# Mutating a minibinder against UPF0310 protein FAES_4728

The target was UPF0310 protein FAES_4728 from Cytophagales.

Target sequence: MNQPRYWVVVASRDHALNGVEQGILQANHGKPAPLRRMQPGDGVVIYAPKRQYGQTEPYQHFVALGVVCQGPVFQADVSPDFRPFRRHADYQPVTEIPIQPLLERLTFIENKTHWGNKFRFGCFDIPAADFALIRSAMTSDAHD

Starting minibinder sequence: MNALEKLFMKMLKLTPEEDRRQFKELYEDLKEEVEGLSEDNPKYKKVLKEFKEFFKDYFEDYFQ

The two are predicted to dock like this:
């Protein structure tokens, strides 16, 4: 039995929600290598440092939660100058949550003062326990 | 050693241990993007500029 990996992908909220609507996953401005490291069945959570691409006002929320689908990394034709690589992902309904209450519990964030630096890599895997913590916070809906 | 590799080696020493794996992955991905290109090639120059911008942004908060 293969153990899935769990990924954080960084995107502005508007781009992340467009991806949710289309059932797609894109990383690092459309680079293929991060997506090629993923396997079908891997978990993915999208962290949005800001609401809209190009804005500077911080949002700093986890905004989407899904699973990498079967199928290859493929290249889209968005425009002549933008042909990003993507995967298909199955997203589930979530509550968007701020990262701040989780910072002390997330083990992949070792530097709590400069915690944002890890996210500048744009896509990286995290321990299963950290992913479960984020998922639990994003899916505590009915009774909470 | 080419400019991309020189920058990588210089910045690796400054990169905190917890981020060195991701930093190495980034470098290897960029190296693959420019494989076989001379440093005069526009794509090589663009990739090198992107790598420099990454480090500027990454370390900006670190020294404040």
């Amino acid at each position: 039995m293969n153990q899935p990996r769990y990924w954080v992908v960084v995107a502005s909220r508007d781009h992340a929600l467009n991806g949710v609507e289309q059932g797609i996953l894109q990383a690092n401005h459309g680079k293929p290598a991060p997506l090629r490291r993923m396997q079908p069945g891997d978990g993915v959570v999208i962290y949005a440092p800001k609401r809209q691409y190009g804005q500077t006002e911080p949002y700093q929320h986890f905004v989407a939660l899904g699973v990498v689908c079967q199928g290859p990394v493929f290249q889209a034709d968005v425009s002549p100058d933008f042909r990003p690589f993507r995967r298909h992902a199955d997203y589930q309904p979530v509550t968007e949550i701020p990262i701040q209450p989780l910072l002390e519990r997330l083990t992949f964030i070792e530097n709590k003062t400069h915690w944002g630096n890890k996210f500048r890599f744009g896509c990286f895997d995290i321990p299963a326990a950290d992913f479960a913590l984020i998922r639990s916070a994003m899916t505590s809906d009915a009774h909470d | 050693m080419n400019a991309l590799e020189k920058l990588f080696m210089k910045m690796l020493k400054l990169t905190p241990e917890e981020d060195r794996r991701q930093f190495k992955e980034l470098y290897e991905d960029l190296k693959e993007e420019v494989e076989g290109l001379s440093e005069d090639n526009p794509k090589y120059k663009k990739v090198l500029k992107e790598f420099k911008e990454f480090f500027k942004d990454y370390f900006e908060d670190y020294f404040q």

All structures and effects on binding were computed with a model rather than measured.

## E25M/F54Y/Y62Q

The first variant, E25M/F54Y/Y62Q, sharply decreased predicted affinity relative to its parent, the starting design. On binder helix 2, M25 still lay against target R37 but could not keep glutamate's salt bridge. On helix 3, Y54 retained the packing on target R120 and F121, while Q62 moved from target H114 to N117. Binder Y58 also lost contact with target F121. No single mutation could be blamed, and the parent was kept.

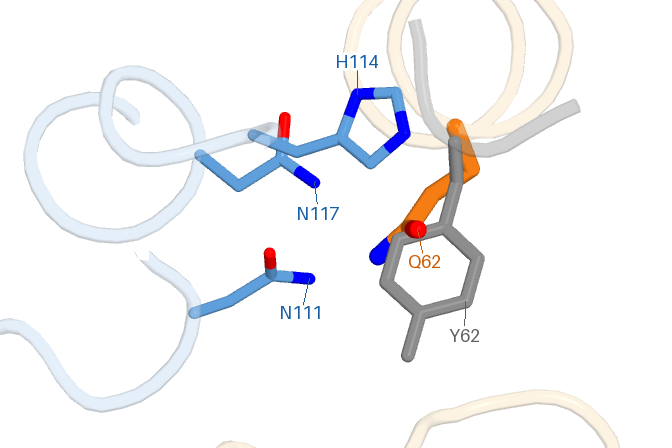
Y62Q near target N111, H114 and N117, with the old side chain in gray, the new one in orange and target residues in blue. Dashes in these pictures mark polar contacts in a single prediction; some don't hold up in repeat predictions, and the text doesn't count them.

## E18R/D61H

With E18R/D61H, predicted affinity decreased. Arginine at binder position 18, on helix 2, relieved a like-charge pairing with target E110, but the backbone hydrogen bond to target K118 disappeared. On helix 3, H61 replaced aspartate's salt bridge to target R120 with a hydrogen bond and packing, and binder D57 lost its backbone hydrogen bond to that arginine. These losses may have outweighed new hydrogen bonds elsewhere. Neither mutation was retained.

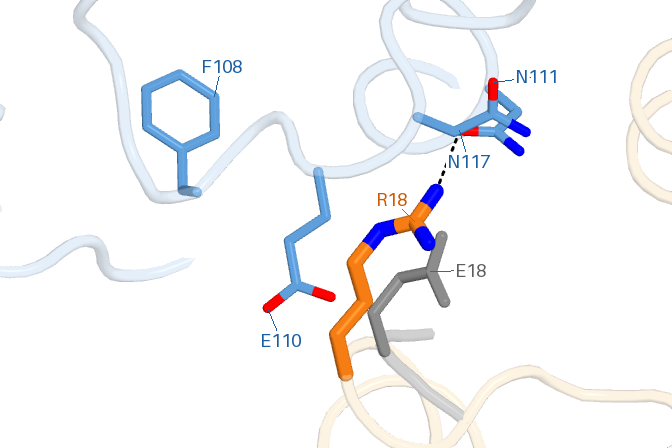
E18R beside target F108, E110, N111 and N117.

## R21L/F23N/Y62R

R21L/F23N/Y62R brought a large decrease in predicted affinity and was discarded. In the parent, R21 and F23 on helix 2 had supplied a salt bridge to target D125 and packing on target F121, while Y62 rested on target H114. The variant could not be placed reliably on the target, so its contacts were unknown. Removing both a paired charge and a hydrophobic contact was plausibly costly.

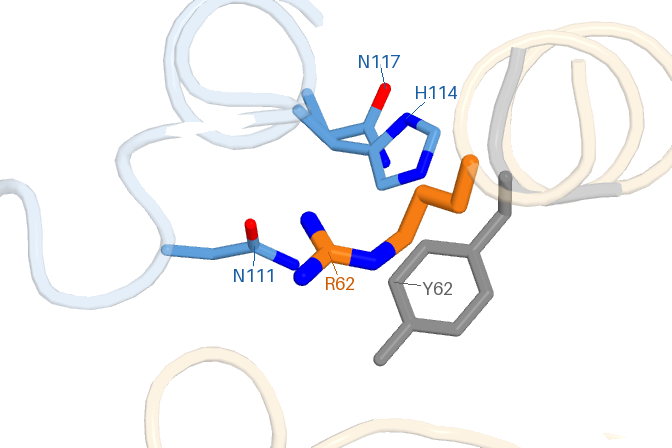
Y62R, with the variant superimposed on the parent's pose, near target N111, H114 and N117.

## F54Y/D57E

For F54Y/D57E, both on binder helix 3, predicted affinity fell steeply. Y54 still packed against target R120 and F121, but E57 only grazed R120, where aspartate had provided packing and a backbone hydrogen bond. Binder D61 also lost its bonds to target H114 and R120. F54Y had now appeared in two large decreases, suggesting that a hydroxyl was poorly accommodated there, although it was never tested alone. The parent stood.

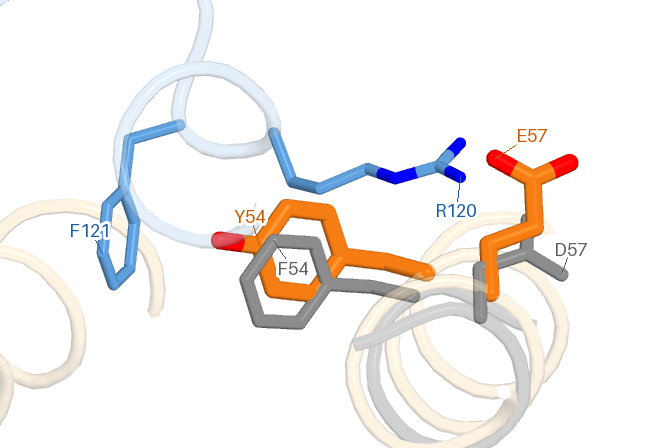
F54Y/D57E with target R120 and F121.

## E33W/Y62S

Combining E33W and Y62S lowered predicted affinity. On binder helix 2, W33 spread over target K31 and P32 but gave up the salt bridge to K31. Binder S62 exchanged ring packing on target H114 for hydrogen bonds to H114 and N117. Binder E32 gained a salt bridge to target R36, whereas binder D57 let go of target R120. The gains apparently did not cover the losses, and the variant was dropped.

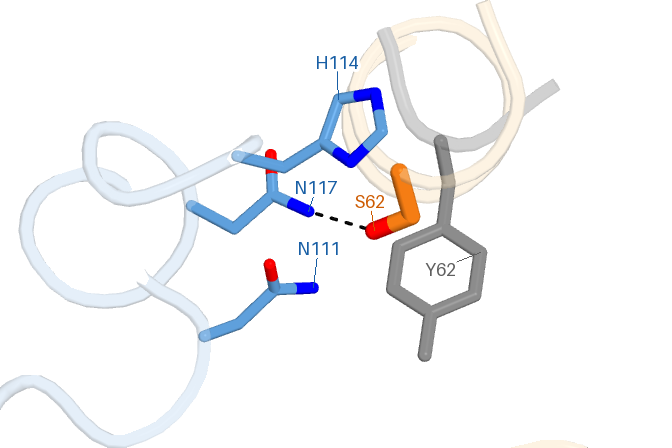
Y62S alongside target N111, H114 and N117.

## F54N/D57W

The helix 3 pair F54N/D57W greatly decreased predicted affinity and was not kept. The small, polar N54 scarcely reached target R120 and no longer covered target F121. Binder W57 lay against R120 without the former backbone hydrogen bond. Although binder F55 picked up a contact with F121, it seemed a poor substitute for the ring at position 54.

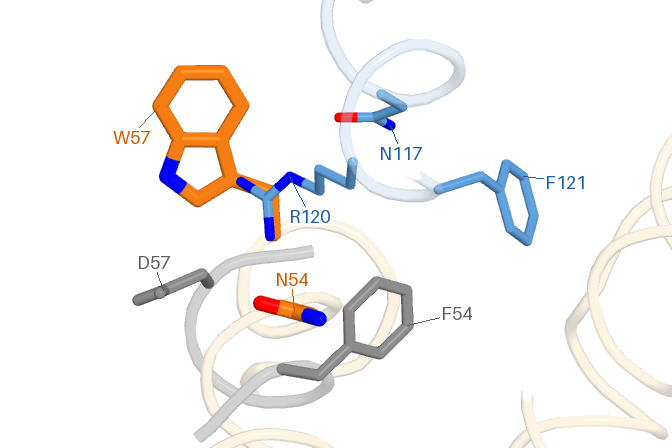
F54N/D57W near target N117, R120 and F121.

## L12I/Y62S/Q64N

L12I/Y62S/Q64N left predicted affinity essentially unchanged, and the parent remained. Binder positions 12, on helix 1, and 64, in the terminal loop, made no persistent target contact before or after mutation. S62 lost the tyrosine's packing on target H114, so that contact looked dispensable. This made E33W the likelier cause of the decrease with E33W/Y62S.

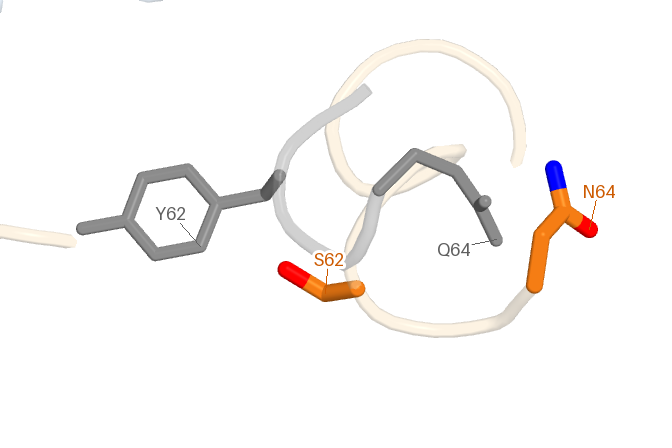
Y62S/Q64N, with the parent superimposed on the new pose and no target residue close enough to draw.

## D57K/Y58F/Y62H

After D57K/Y58F/Y62H, all on binder helix 3, predicted affinity was about the same. K57 packed against target R120 despite their like charges, though without the backbone hydrogen bond. Binder F58 kept the ring contacts with target N117 and F121 and added a backbone hydrogen bond to N117, while H62 only brushed the target. Either each mutation was tolerated or their effects cancelled. The parent was unchanged.

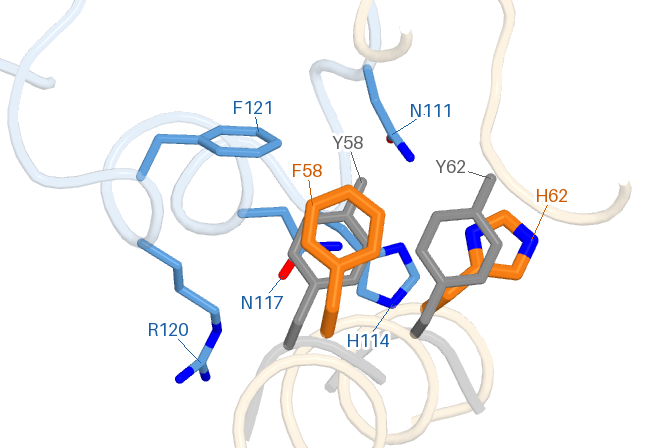
Y58F/Y62H with target N111, H114, N117, R120 and F121.

## E33H/Y62S

E33H/Y62S produced a large drop in predicted affinity and was set aside. On binder helix 2, H33 lost both the salt bridge and the packing with target K31, while S62 hydrogen-bonded to target N117. This variant differed from E33W/Y62S only at position 33, so histidine fared worse than tryptophan, perhaps because the larger ring had at least preserved packing on the lysine.

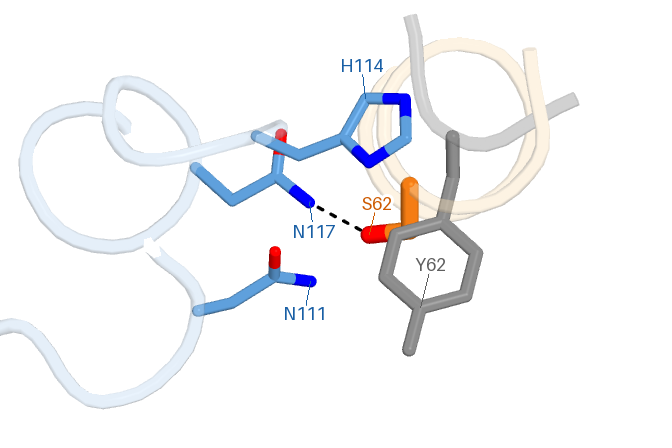
Y62S near target N111, H114 and N117.

## Y58L/D61S/Y62F

With Y58L/D61S/Y62F on binder helix 3, predicted affinity went down. L58 reached target N117 but no longer F121. Binder S61 traded the salt bridge with target R120 for a hydrogen bond to N117, and binder F62 made a backbone hydrogen bond to target H114 in place of packing. Weaker engagement of R120 and F121 was a reasonable explanation. None of these mutations was kept.

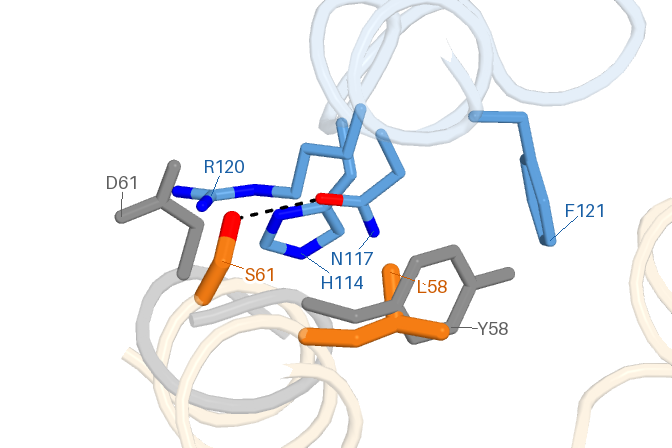
Y58L/D61S beside target H114, N117, R120 and F121.

## R21N/Y58L/Q64H

R21N/Y58L/Q64H decreased predicted affinity substantially, leaving the parent in place. The short, neutral N21 lost the salt bridge to target D125, and its helix 2 neighbours E18 and D19 lost their bonds to target K118. Binder L58 touched both target N117 and F121 this time, and H64 made no lasting contact. The damage therefore seemed to centre on the start of helix 2, although L58 may have contributed.

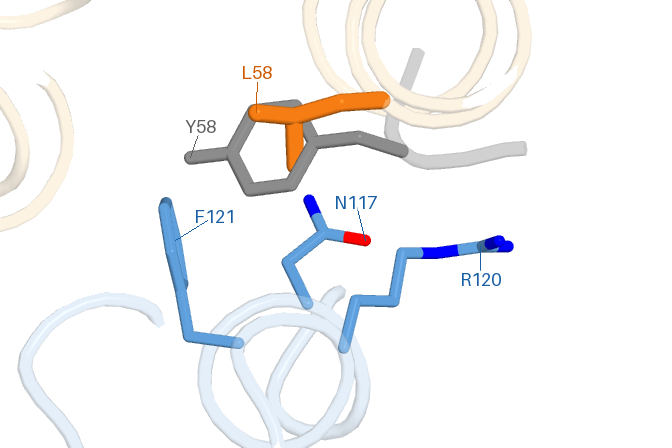
Y58L with target N117, R120 and F121.

## F23M/D57E

For F23M/D57E, predicted affinity increased, and this variant became the parent. On binder helix 2, M23 packed against target F121 as phenylalanine had. On helix 3, E57 stayed against target R120 without the backbone hydrogen bond, and binder D61 lost its salt bridge to that arginine. These contacts did not explain the gain, though flexible methionine may have fitted F121 better. The result also cast further suspicion on F54Y in the earlier F54Y/D57E pair.

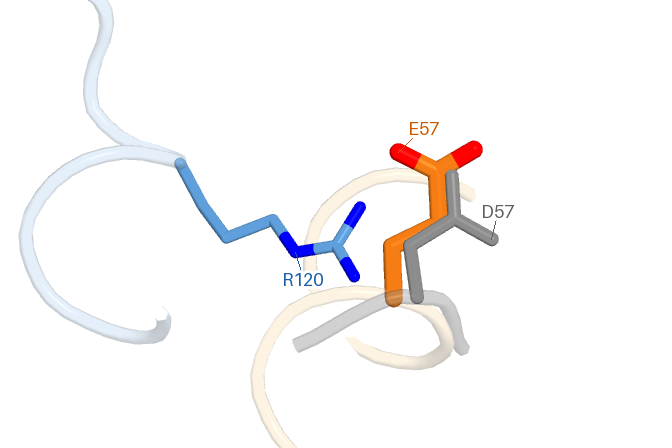
D57E next to target R120.

## Q22H/M23L/E33W

Q22H/M23L/E33W, all on binder helix 2, sharply reduced predicted affinity from the new parent and was discarded. H22 kept the packing on target F121 and F124 but lost glutamine's hydrogen bond to target K118. The branched L23 hardly reached F121. Binder W33 contacted target K31, P32 and F85, again at the expense of the salt bridge. Each mutation removed something, so the cost may have been shared.

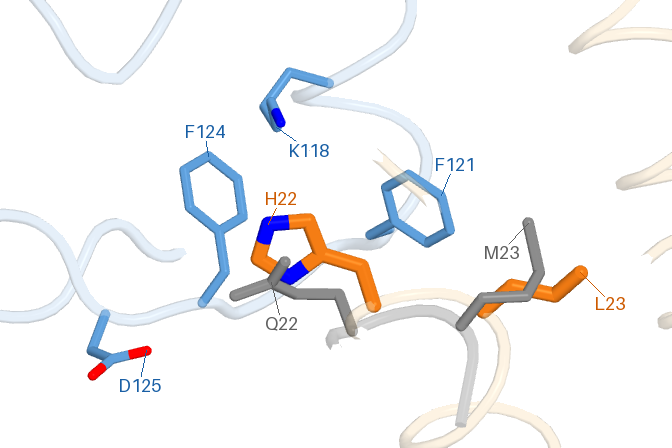
Q22H/M23L near target K118, F121, F124 and D125.

## E25I/L30R/Y58F

E25I/L30R/Y58F raised predicted affinity, and all three mutations were carried forward. On binder helix 2, I25 gave up the salt bridge to target R37, and R30 brought a positive charge near target K31, where leucine had made no stable contact. Neither looked helpful. On helix 3, F58 kept its packing on target N117 and F121, adding contact with R120 and a backbone hydrogen bond to N117. Binder Q22 also switched its hydrogen bond from target K118 to D125.

Better seating of the ring was a possible cause, but Y58F had earlier been part of a neutral variant and could not take the credit alone.

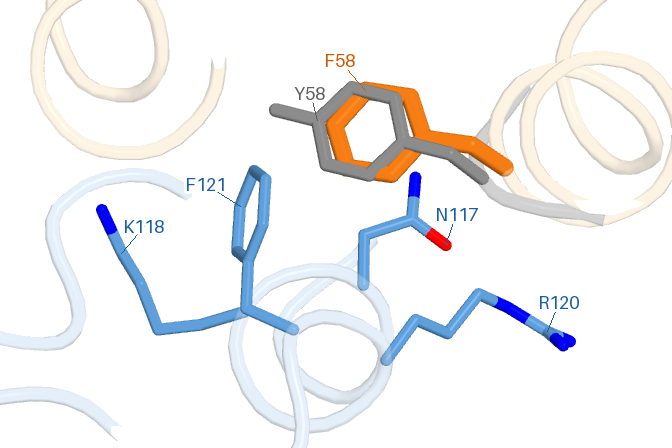
Y58F among target N117, K118, R120 and F121.

## Q22E/M23F/F58Y

With Q22E/M23F/F58Y, which restored two starting residues, predicted affinity decreased. Binder E22 put a negative charge beside target D125, where glutamine had hydrogen-bonded, and lost contact with target F124. Binder F23 still lay on target F121, while Y58 kept its packing but lost the backbone hydrogen bond to target N117. Charge repulsion was a likely contributor, inseparable here from the two reversions. The parent was retained.

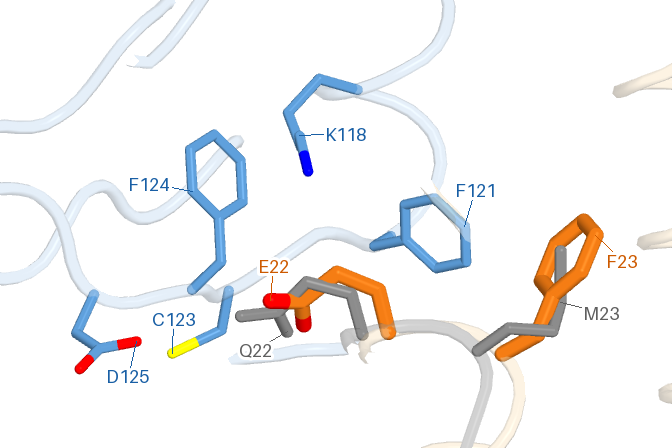
Q22E/M23F beside target K118, F121, C123, F124 and D125.

## E18G/E57K/Y62S

E18G/E57K/Y62S made no appreciable difference to predicted affinity and was not adopted. Binder G18 preserved the backbone hydrogen bond to target K118 while shedding both packing and a like-charge pairing with target E110. In this parent, E57 had packing, a salt bridge and a backbone hydrogen bond with target R120, and K57 kept only the last. Binder S62 left target H114. These side chains appeared to matter little, unless relief near E110 offset the losses.

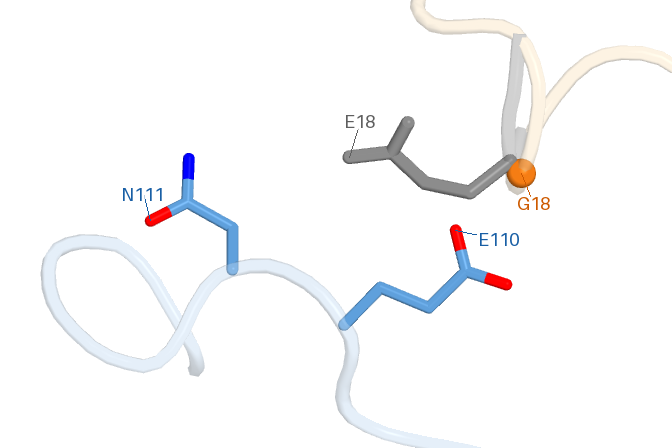
E18G near target E110 and N111.

## R30E/F58Q/D61S

With R30E/F58Q/D61S, predicted affinity decreased steeply, and the parent stayed. Binder E30 removed the like charge beside target K31 but made only glancing contact with it. Binder Q58 retained packing on target R120 while losing N117 and F121. S61 added hydrogen bonds to target N117 and R120, where the parent's aspartate had been only loosely engaged. Polar contacts apparently could not make up for the ring at position 58.

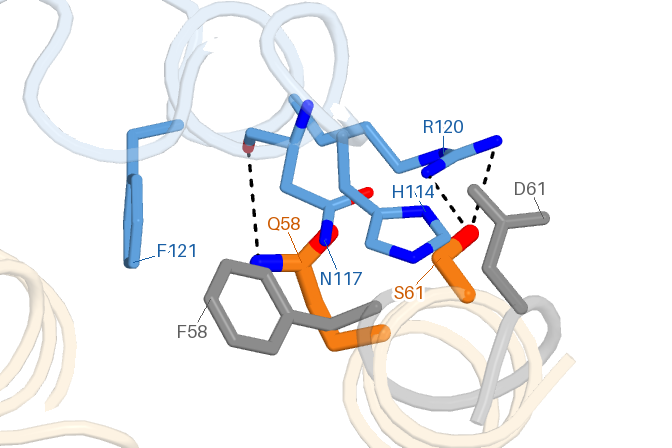
F58Q/D61S with target H114, N117, R120 and F121.

## F23M/E25I/L30R/D57E/Y58F

The best design overall carried F23M/E25I/L30R/D57E/Y58F. It had higher predicted affinity than the starting design and a confidently modelled interface.

Final sequence: MNALEKLFMKMLKLTPEEDRRQMKILYEDRKEEVEGLSEDNPKYKKVLKEFKEFFKEFFEDYFQ

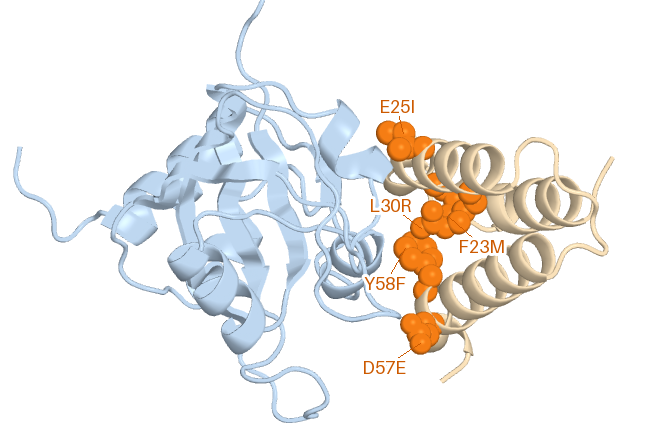
The final complex, with the target in pale blue, the binder in pale orange and the side chains changed by F23M/E25I/L30R/D57E/Y58F as orange spheres.

Because mutations always came in groups, the preferences at single positions remained inferences. The predictions favored hydrophobic cover over target F121 and the adjoining R120 and N117, supplied by binder M23, F54 and F58. Every variant with tyrosine or asparagine at 54, leucine or glutamine at 58, or asparagine or leucine at 23 lost predicted affinity.

Around that patch, the predictions favored specific polar partners: binder R21 for target D125, a neutral Q22 against target F121, F124 and D125, and an acidic E33 for target K31. Binder D19, D29 and E50 formed salt bridges to target K118, R37 and K31, respectively, but were never mutated. The salt bridges from binder positions 25 and 61 could be given up, and positions 57 and 62 accepted quite different side chains. Overall, the predictions favored keeping the phenylalanines and methionine around target F121, preserving the charges at binder 21 and 33, and avoiding an acid at binder 22, next to target D125.